Substitutions in a minibinder against a Micropruina DUF1877 family protein

The target is a DUF1877 family protein from Micropruina.

Target sequence: MSFAVHFISAETAAAPHPLGDPVADLPDDEGDEDVEELTADEIAAWDGLHPRLVELLPAGAHDVSATPFARQLVHESTGMMVTWAHDDYEASVPFWSENATAELFDTLAAVTEAIEAATGRVGVDEISEARFLDHREQVQDTFAMMAAGFEQAMERQTVLGWLRSKFKR

Starting binder sequence: MKLKEALRIVRKIYKSFPEYKSIEEFLEELAKVYDKFLKEEKNPNLKAKFLKTANRIGTPEMYEYFKSELEKKQ

A model of the two together, with the target as the first chain:
């Protein structure tokens, strides 16, 4: 389970429901859906952006992956991730209690700022459903509450620890 | 199973969250859908889209639950 910031057009971000309905917006015929590859322009944008994202990440190991359909950057100790699919860019952080820090949220804000600058898009987060950079403190407080709640649920049941490892929070 | 079908089941599981006997039972039901879709789907891009979209479905539902539980402890 991860908190995410989605990068969408300024026009969509200003709409009443900027993130929409993630299920209803999918094509009804997923079986024949052509999954689009990254365009050359999207690959070039990632190649220009990716080194800066690595510089913004906290210290420690990171992993980079690339397919024709997506680029991904993962900071291993925090699980902070940037995902770059066709017309679908996202920055995310797992709901771990260790991630509920001002330092990590400063990093997420810097990453969000860099992606907004590189794409001209607005980073809208799943908690505020508005521009993340304009609601950072409220979003960070809510993130901390959710991370604490999830940790308390895990302490109540031993089986949850096993399930947690299966889902790679 | 197909992507949209799997995601509809994920949403139904999240919306039924208060009706589960425990968070363990809820997670076991969710794991069944994840395991089935990820085993059957061969396209890694559709696997990635499933994981991303399932997470996006779950965030607001789990927010309301954890908010309620933390307020009860305070």
């Amino acid at each position: 389970m991860s908190f995410a910031v989605h990068f969408i057009s300024a026009e969509t971000a200003a709409a009443p429901h900027p993130l929409g309905d993630p299920v209803a917006d999918l094509p009804d015929d997923e079986g024949d859906e052509d999954v689009e590859e990254l365009t050359a322009d999207e690959i070039a944008a990632w190649d220009g952006l990716h080194p800066r994202l690595v510089e913004l990440l906290p210290a420690g190991a990171h992993d980079v992956s690339a397919t024709p359909f997506a680029r991904q950057l993962v900071h291993e100790s925090t699980g902070m991730m940037v995902t770059w699919a066709h017309d679908d860019y996202e920055a995310s952080v797992p709901f771990w209690s260790e991630n509920a820090t001002a330092e990590l949220f400063d990093t997420l804000a810097a990453v969000t700022e860099a992606i907004e600058a590189a794409t001209g898009r607005v980073g809208v987060d799943e908690i505020s459903e508005a521009r993340f950079l304009d609601h950072r403190e409220q979003v960070q407080d809510t993130f901390a509450m959710m991370a604490a709640g999830f940790e308390q649920a895990m302490e109540r049941q031993t089986v949850l620890g096993w399930l947690r490892s299966k889902f790679k929070r | 199973m197909k992507l949209k079908e799997a995601l509809r089941i994920v949403r139904k599981i999240y919306k039924s969250f208060p009706e589960y006997k425990s968070i363990e039972e809820f997670l076991e039901e969710l794991a069944k859908v994840y395991d089935k879709f990820l085993k059957e789907e061969k396209n890694p891009n559709l696997k990635a889209k499933f994981l991303k979209t399932a997470n996006r479905i779950g965030t607001p539902e789990m927010y309301e639950y954890f908010k309620s539980e933390l307020e009860k402890k305070q």

All structures and outcomes described here are computed predictions that no measurement has verified.

1. The first mutant combines L27N and T53N, and it scores far above the starting design. In binder helix 2, position 27 gives up its packing against target L160 and L163. In helix 3, N53 stays against target P22, as threonine did, and adds a hydrogen bond to its backbone. Binder L3 and K4 also gain contacts along that target loop. Neither substitution can be credited alone, and both are carried forward.

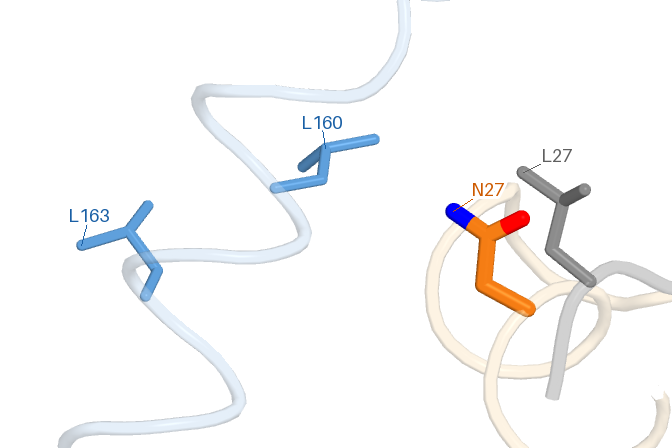
L27N beside target L160 and L163, with the old side chain gray, the new one orange and target residues blue. Throughout, dashed lines are the polar contacts of just the one model drawn; a bond that most other predictions lack is treated as absent in the text.

2. With R8W and N55S, predicted affinity decreases relative to the best design so far. In helix 1, W8 lies against target V23 and A24 but cannot replace arginine's salt bridge to target D28. In helix 3, the shorter S55 loses asparagine's hydrogen bond to the backbone of target S2. Either lost polar contact could be responsible, and the pair is dropped.

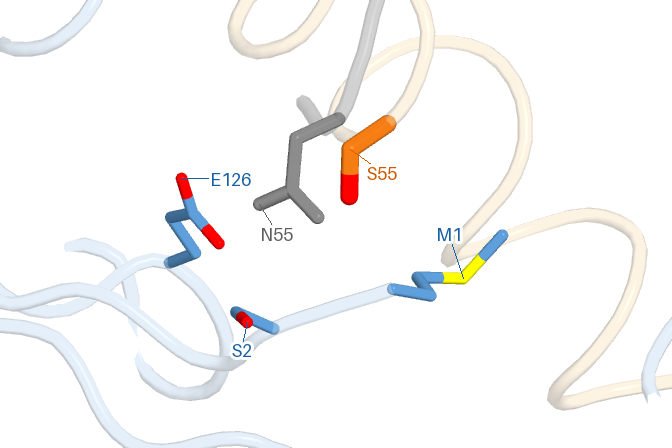
N55S with target M1, S2 and E126.

3. The mutant carrying Y14T and K21Q is far inferior by the score. Beforehand, Y14 in helix 1 only grazes target M1, and K21, in a binder loop, has no lasting partner. The mutant cannot be placed reliably on the target, a result these sparse contacts do not explain.

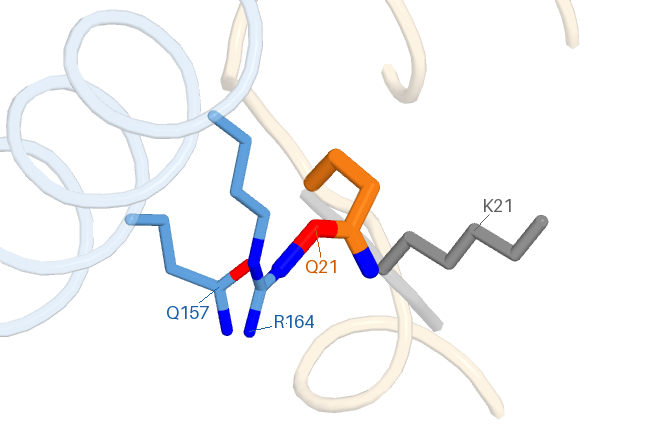
K21Q with target Q157 and R164.

4. E24K, in helix 2, scores about level with the best design so far and is not kept. Glutamate and lysine both just brush target Q157, so this position probably lies too near the rim for a charge reversal to matter.

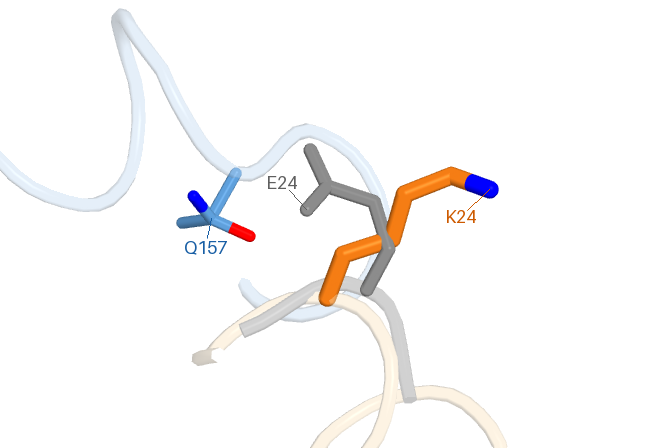
E24K near target Q157, with the old binder laid onto the new pose.

5. Pairing L3E with I57P gives what is expected to be a much weaker binder. Binder L3 had rested on target L26 and E30, and I57 on target P22 and V23; the mutant has no dependable binding mode. Proline may distort helix 3, and glutamate may be repelled by the acidic target loop, but their effects cannot be separated.

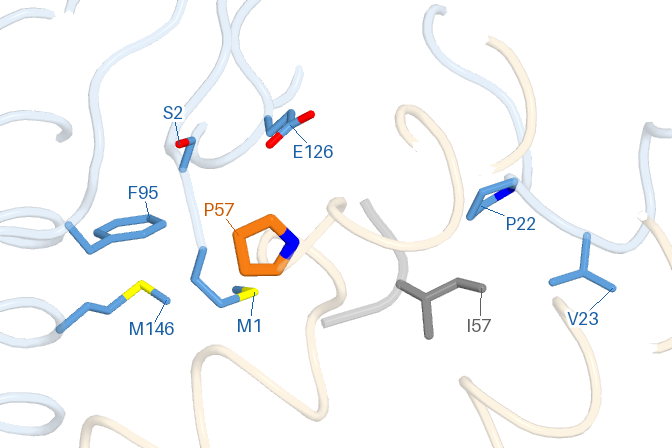
I57P laid onto the earlier pose, with target residues including P22 and V23.

6. K4L and E24L together score below the best design so far. In helix 1, L4 still touches target V23 and L26, but lysine's salt bridge to target D28 and its hydrogen bonds to the A24 and L26 backbone are gone. Binder L24 remains marginal. The missing amine is a plausible cause, although binder R8, N45 and N53 also lose contacts.

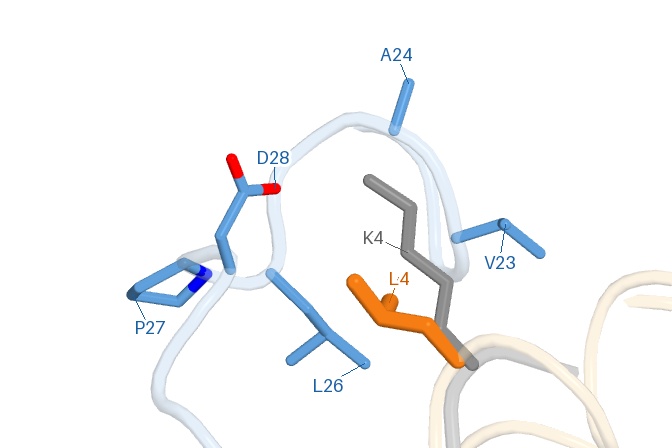
K4L with target V23, A24, L26, P27 and D28.

7. Predicted affinity decreases sharply with F66Y. In helix 3, phenylalanine lies against M146, G149 and F150 of a target helix, whereas the tyrosine mutant finds no convincing placement. The only addition is a hydroxyl, which suggests a snug, nonpolar site with little room at the ring's tip.

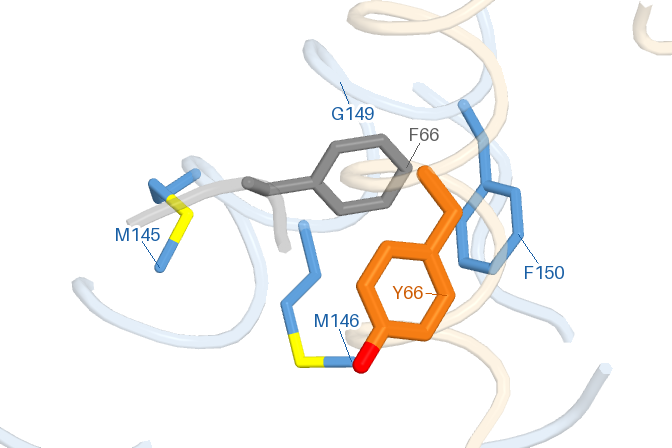
F66Y laid onto the earlier pose, with target M145, M146, G149 and F150.

8. F66K, at the same position, scores far below the best design so far. Its position on the target is likewise uncertain. Lysine replaces a flat ring with a long, charged chain, which would probably be costly to bury against target M146 and F150.

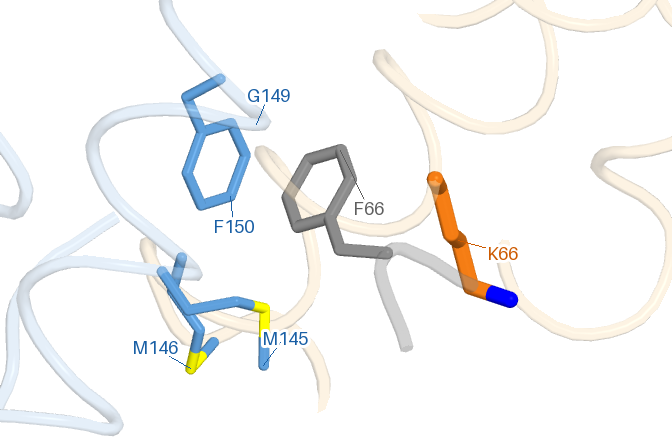
F66K laid onto the earlier pose, with target M145, M146, G149 and F150.

9. The I57F mutant is expected to be a far weaker binder. Isoleucine fits against target P22 and V23, but phenylalanine yields no trustworthy complex. Both side chains are hydrophobic, so size and shape seem to matter here, a reading also compatible with the earlier proline mutant.

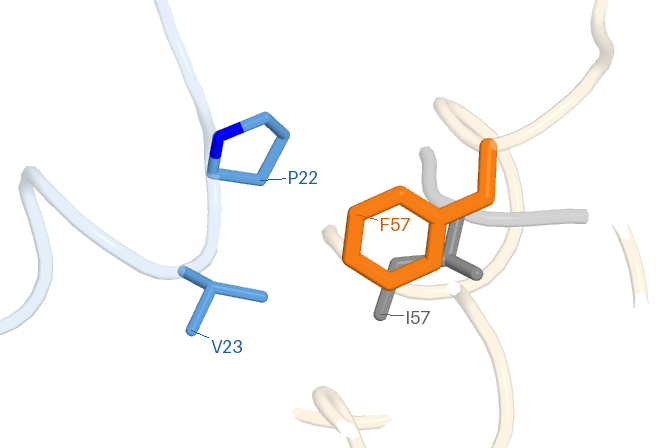
I57F with target P22 and V23.

10. S22Y leaves predicted affinity essentially unchanged and is not adopted. Serine, in the loop before binder helix 2, only skims target Q157 and R164, and tyrosine finds no stable partner. The salt bridge from binder R8 to target D28 also disappears, hinting that it is dispensable.

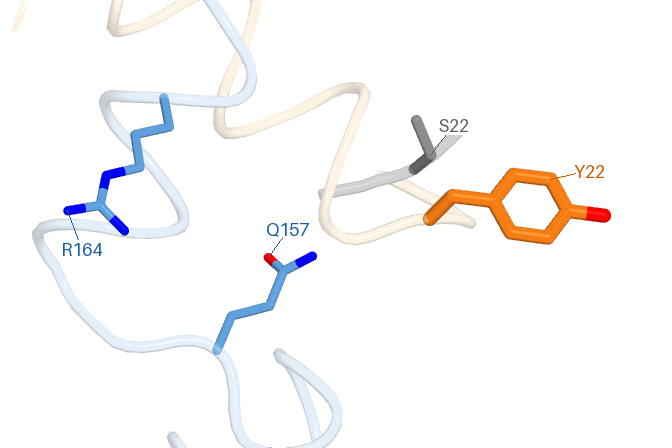
S22Y with target Q157 and R164.

11. R56K with K67E, both in helix 3, is much inferior by the score. Arginine hydrogen bonds to the backbone of target L19 and G20, while lysine keeps only the L19 bond, and binder N53 loses its bond to target P22. Position 67 hardly reaches target M145 in either form. Arginine's broad guanidinium group may bridge this loop better, though K67E could contribute to the decline.

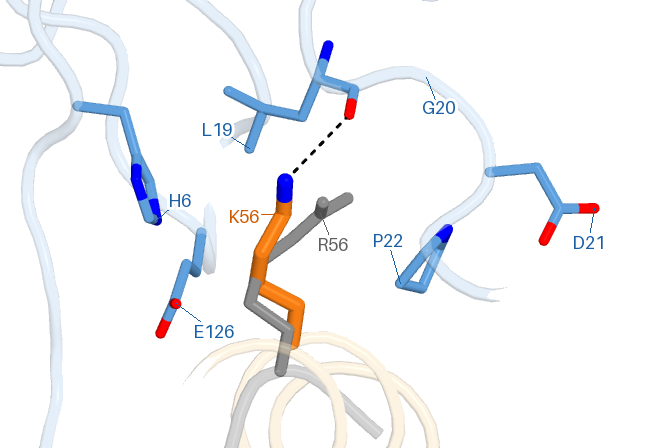
R56K with target H6, L19, G20, D21, P22 and E126.

12. K4Q scores below the best design so far. Glutamine hydrogen bonds to the backbone of target V23, but gives up lysine's packing, its bonds to target A24 and L26, and the D28 salt bridge. Together with the K4L mutant, this suggests that the acidic loop prefers a long, positive side chain.

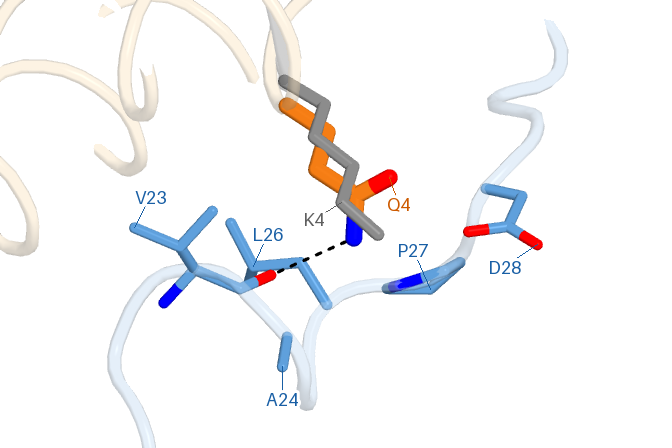
K4Q with target V23, A24, L26, P27 and D28.

13. With R56D, predicted affinity decreases greatly. Arginine had lain against target H6 and P22 while bonding to L19 and G20, and the mutant has no reliable bound arrangement. Aspartate is probably too short to reach those backbone groups, and its negative charge is a poor match for carbonyl oxygens.

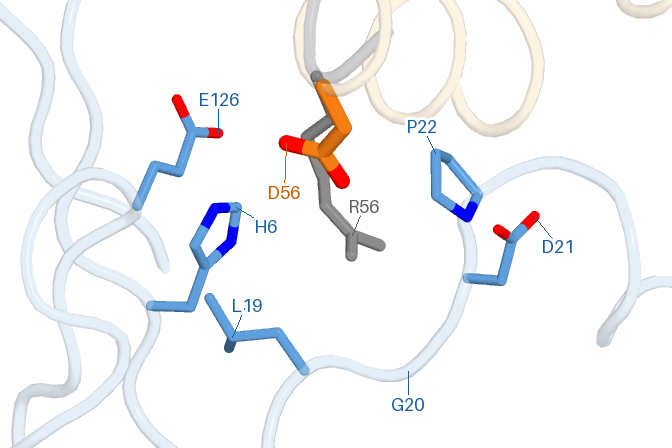
R56D laid onto the earlier pose, with target residues including H6, L19, G20 and P22.

14. The mutant with N45L and K52Y scores far below the best design so far. These helix 3 substitutions replace an asparagine touching target V35 and a lysine paired with target D88, and the resulting complex is uncertain. Losing the salt bridge may matter, but neither substitution is tested alone.

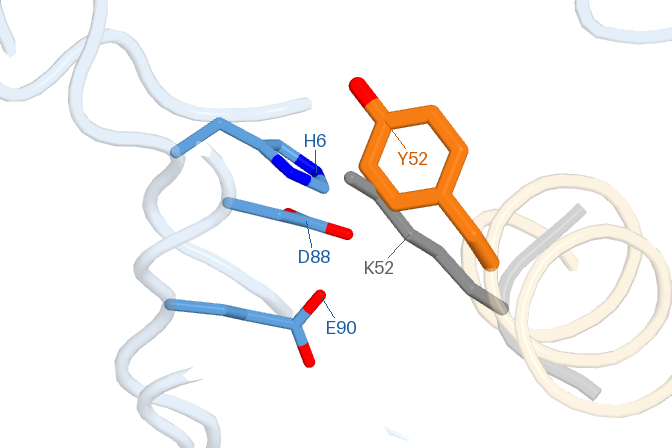
K52Y laid onto the earlier pose, with target H6, D88 and E90.

15. F66N is expected to give a weaker binder. Asparagine keeps contact with target G149 but loses M146 and F150. The penalty is smaller than for tyrosine or lysine, perhaps because a short polar side chain leaves the site underfilled without pushing a polar group deep into it.

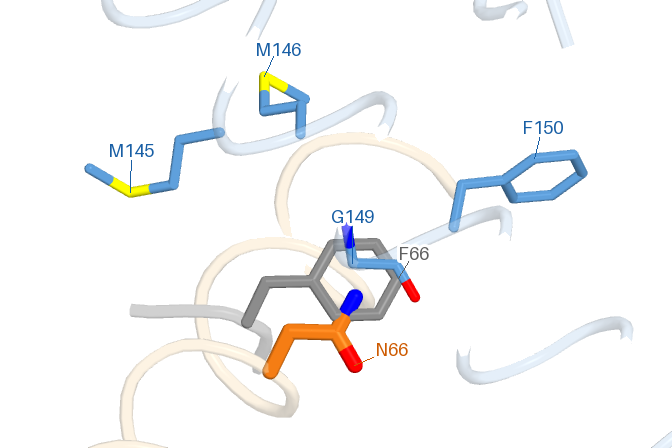
F66N with target M145, M146, G149 and F150.

16. G58M, in helix 3, is far inferior by the score. Glycine makes only glancing contact with target M1, and the methionine mutant cannot be positioned with confidence. There may be no space for a large side chain here, though the contacts alone do not establish that.

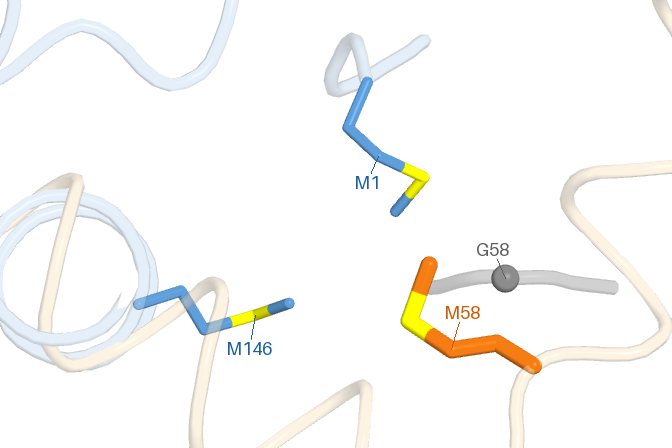
G58M laid onto the earlier pose, with target M1 and M146.

17. With I23A, predicted affinity increases. In helix 2, isoleucine had leaned on target Q157 and hydrogen bonded to it through the binder backbone; alanine sits against target M154 instead. The smaller side chain may let the helix settle against a more suitable nonpolar partner. I23A joins L27N and T53N in the best design so far.

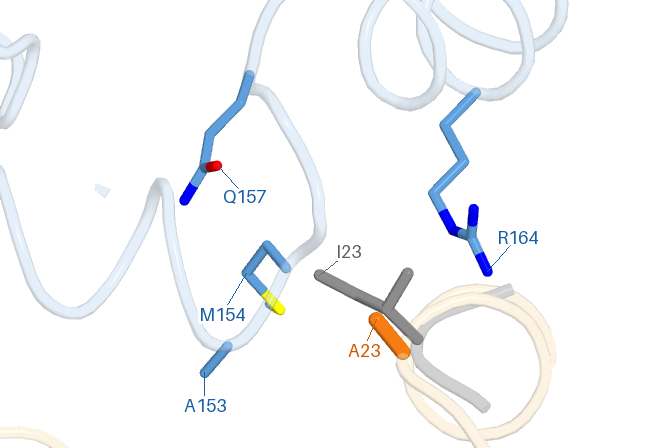
I23A with target A153, M154, Q157 and R164.

18. P60I scores above the best design so far and is kept. Proline in helix 3 had no persistent target contact, whereas isoleucine reaches target P22. Binder F17, P44 and R56 gain contacts with target A153, V35 and E126, respectively, while a few others lapse, including the hydrogen bond from binder N53. Added hydrophobic packing, a more regular helix or both may explain the gain.

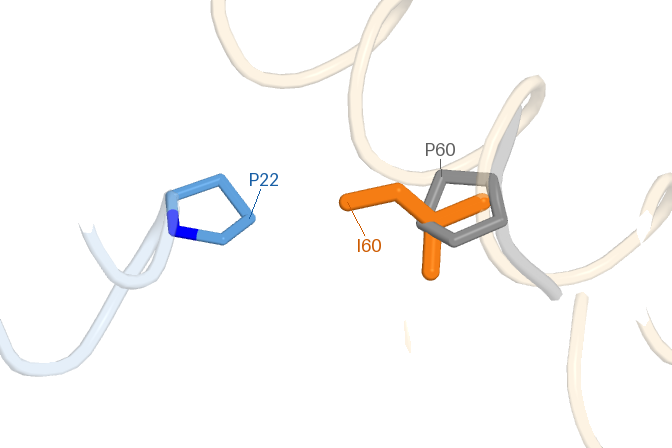
P60I with target P22.

The best design overall carries I23A, L27N, T53N and P60I. It scores far above the start, and its interface is predicted with confidence.

Final binder sequence: MKLKEALRIVRKIYKSFPEYKSAEEFNEELAKVYDKFLKEEKNPNLKAKFLKNANRIGTIEMYEYFKSELEKKQ

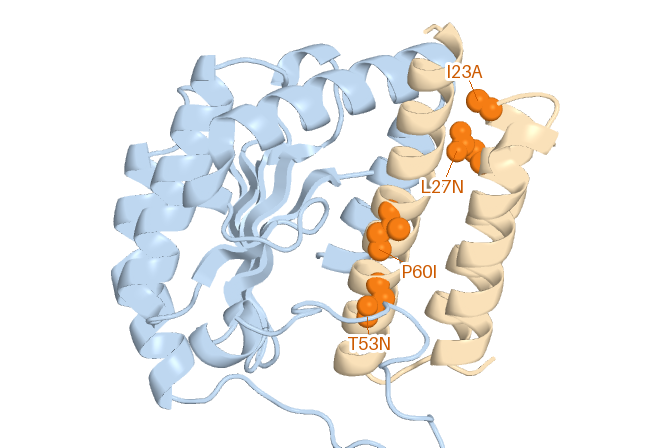
The final complex, with the target pale blue, the binder pale orange and side chains that differ from the start as orange spheres.

The predictions favor a binder that meets the target's acidic loop and nearby strands with long, positive side chains. Binder K4 pairs with target D28 and bonds to the L26 backbone, while binder R56 holds the backbone of target L19 and G20 and pairs with E129. Binder K52 pairs with target D88, although its individual value is less certain.

At the nonpolar sites, the predictions favor close fit: isoleucine at binder positions 57 and 60 around target P22, phenylalanine at 66 against target M146, G149 and F150, and a small alanine at 23 beside target M154. Asparagines at binder positions 27 and 53 are favored as a pair, though the N53 hydrogen bond does not appear essential.

By the same predictions, it is best to avoid neutral replacements for binder K4, shorter or acidic ones for R56, polar groups at 66, and added bulk at 57 or 58. The single substitutions tried at peripheral binder positions 22 and 24 make little difference.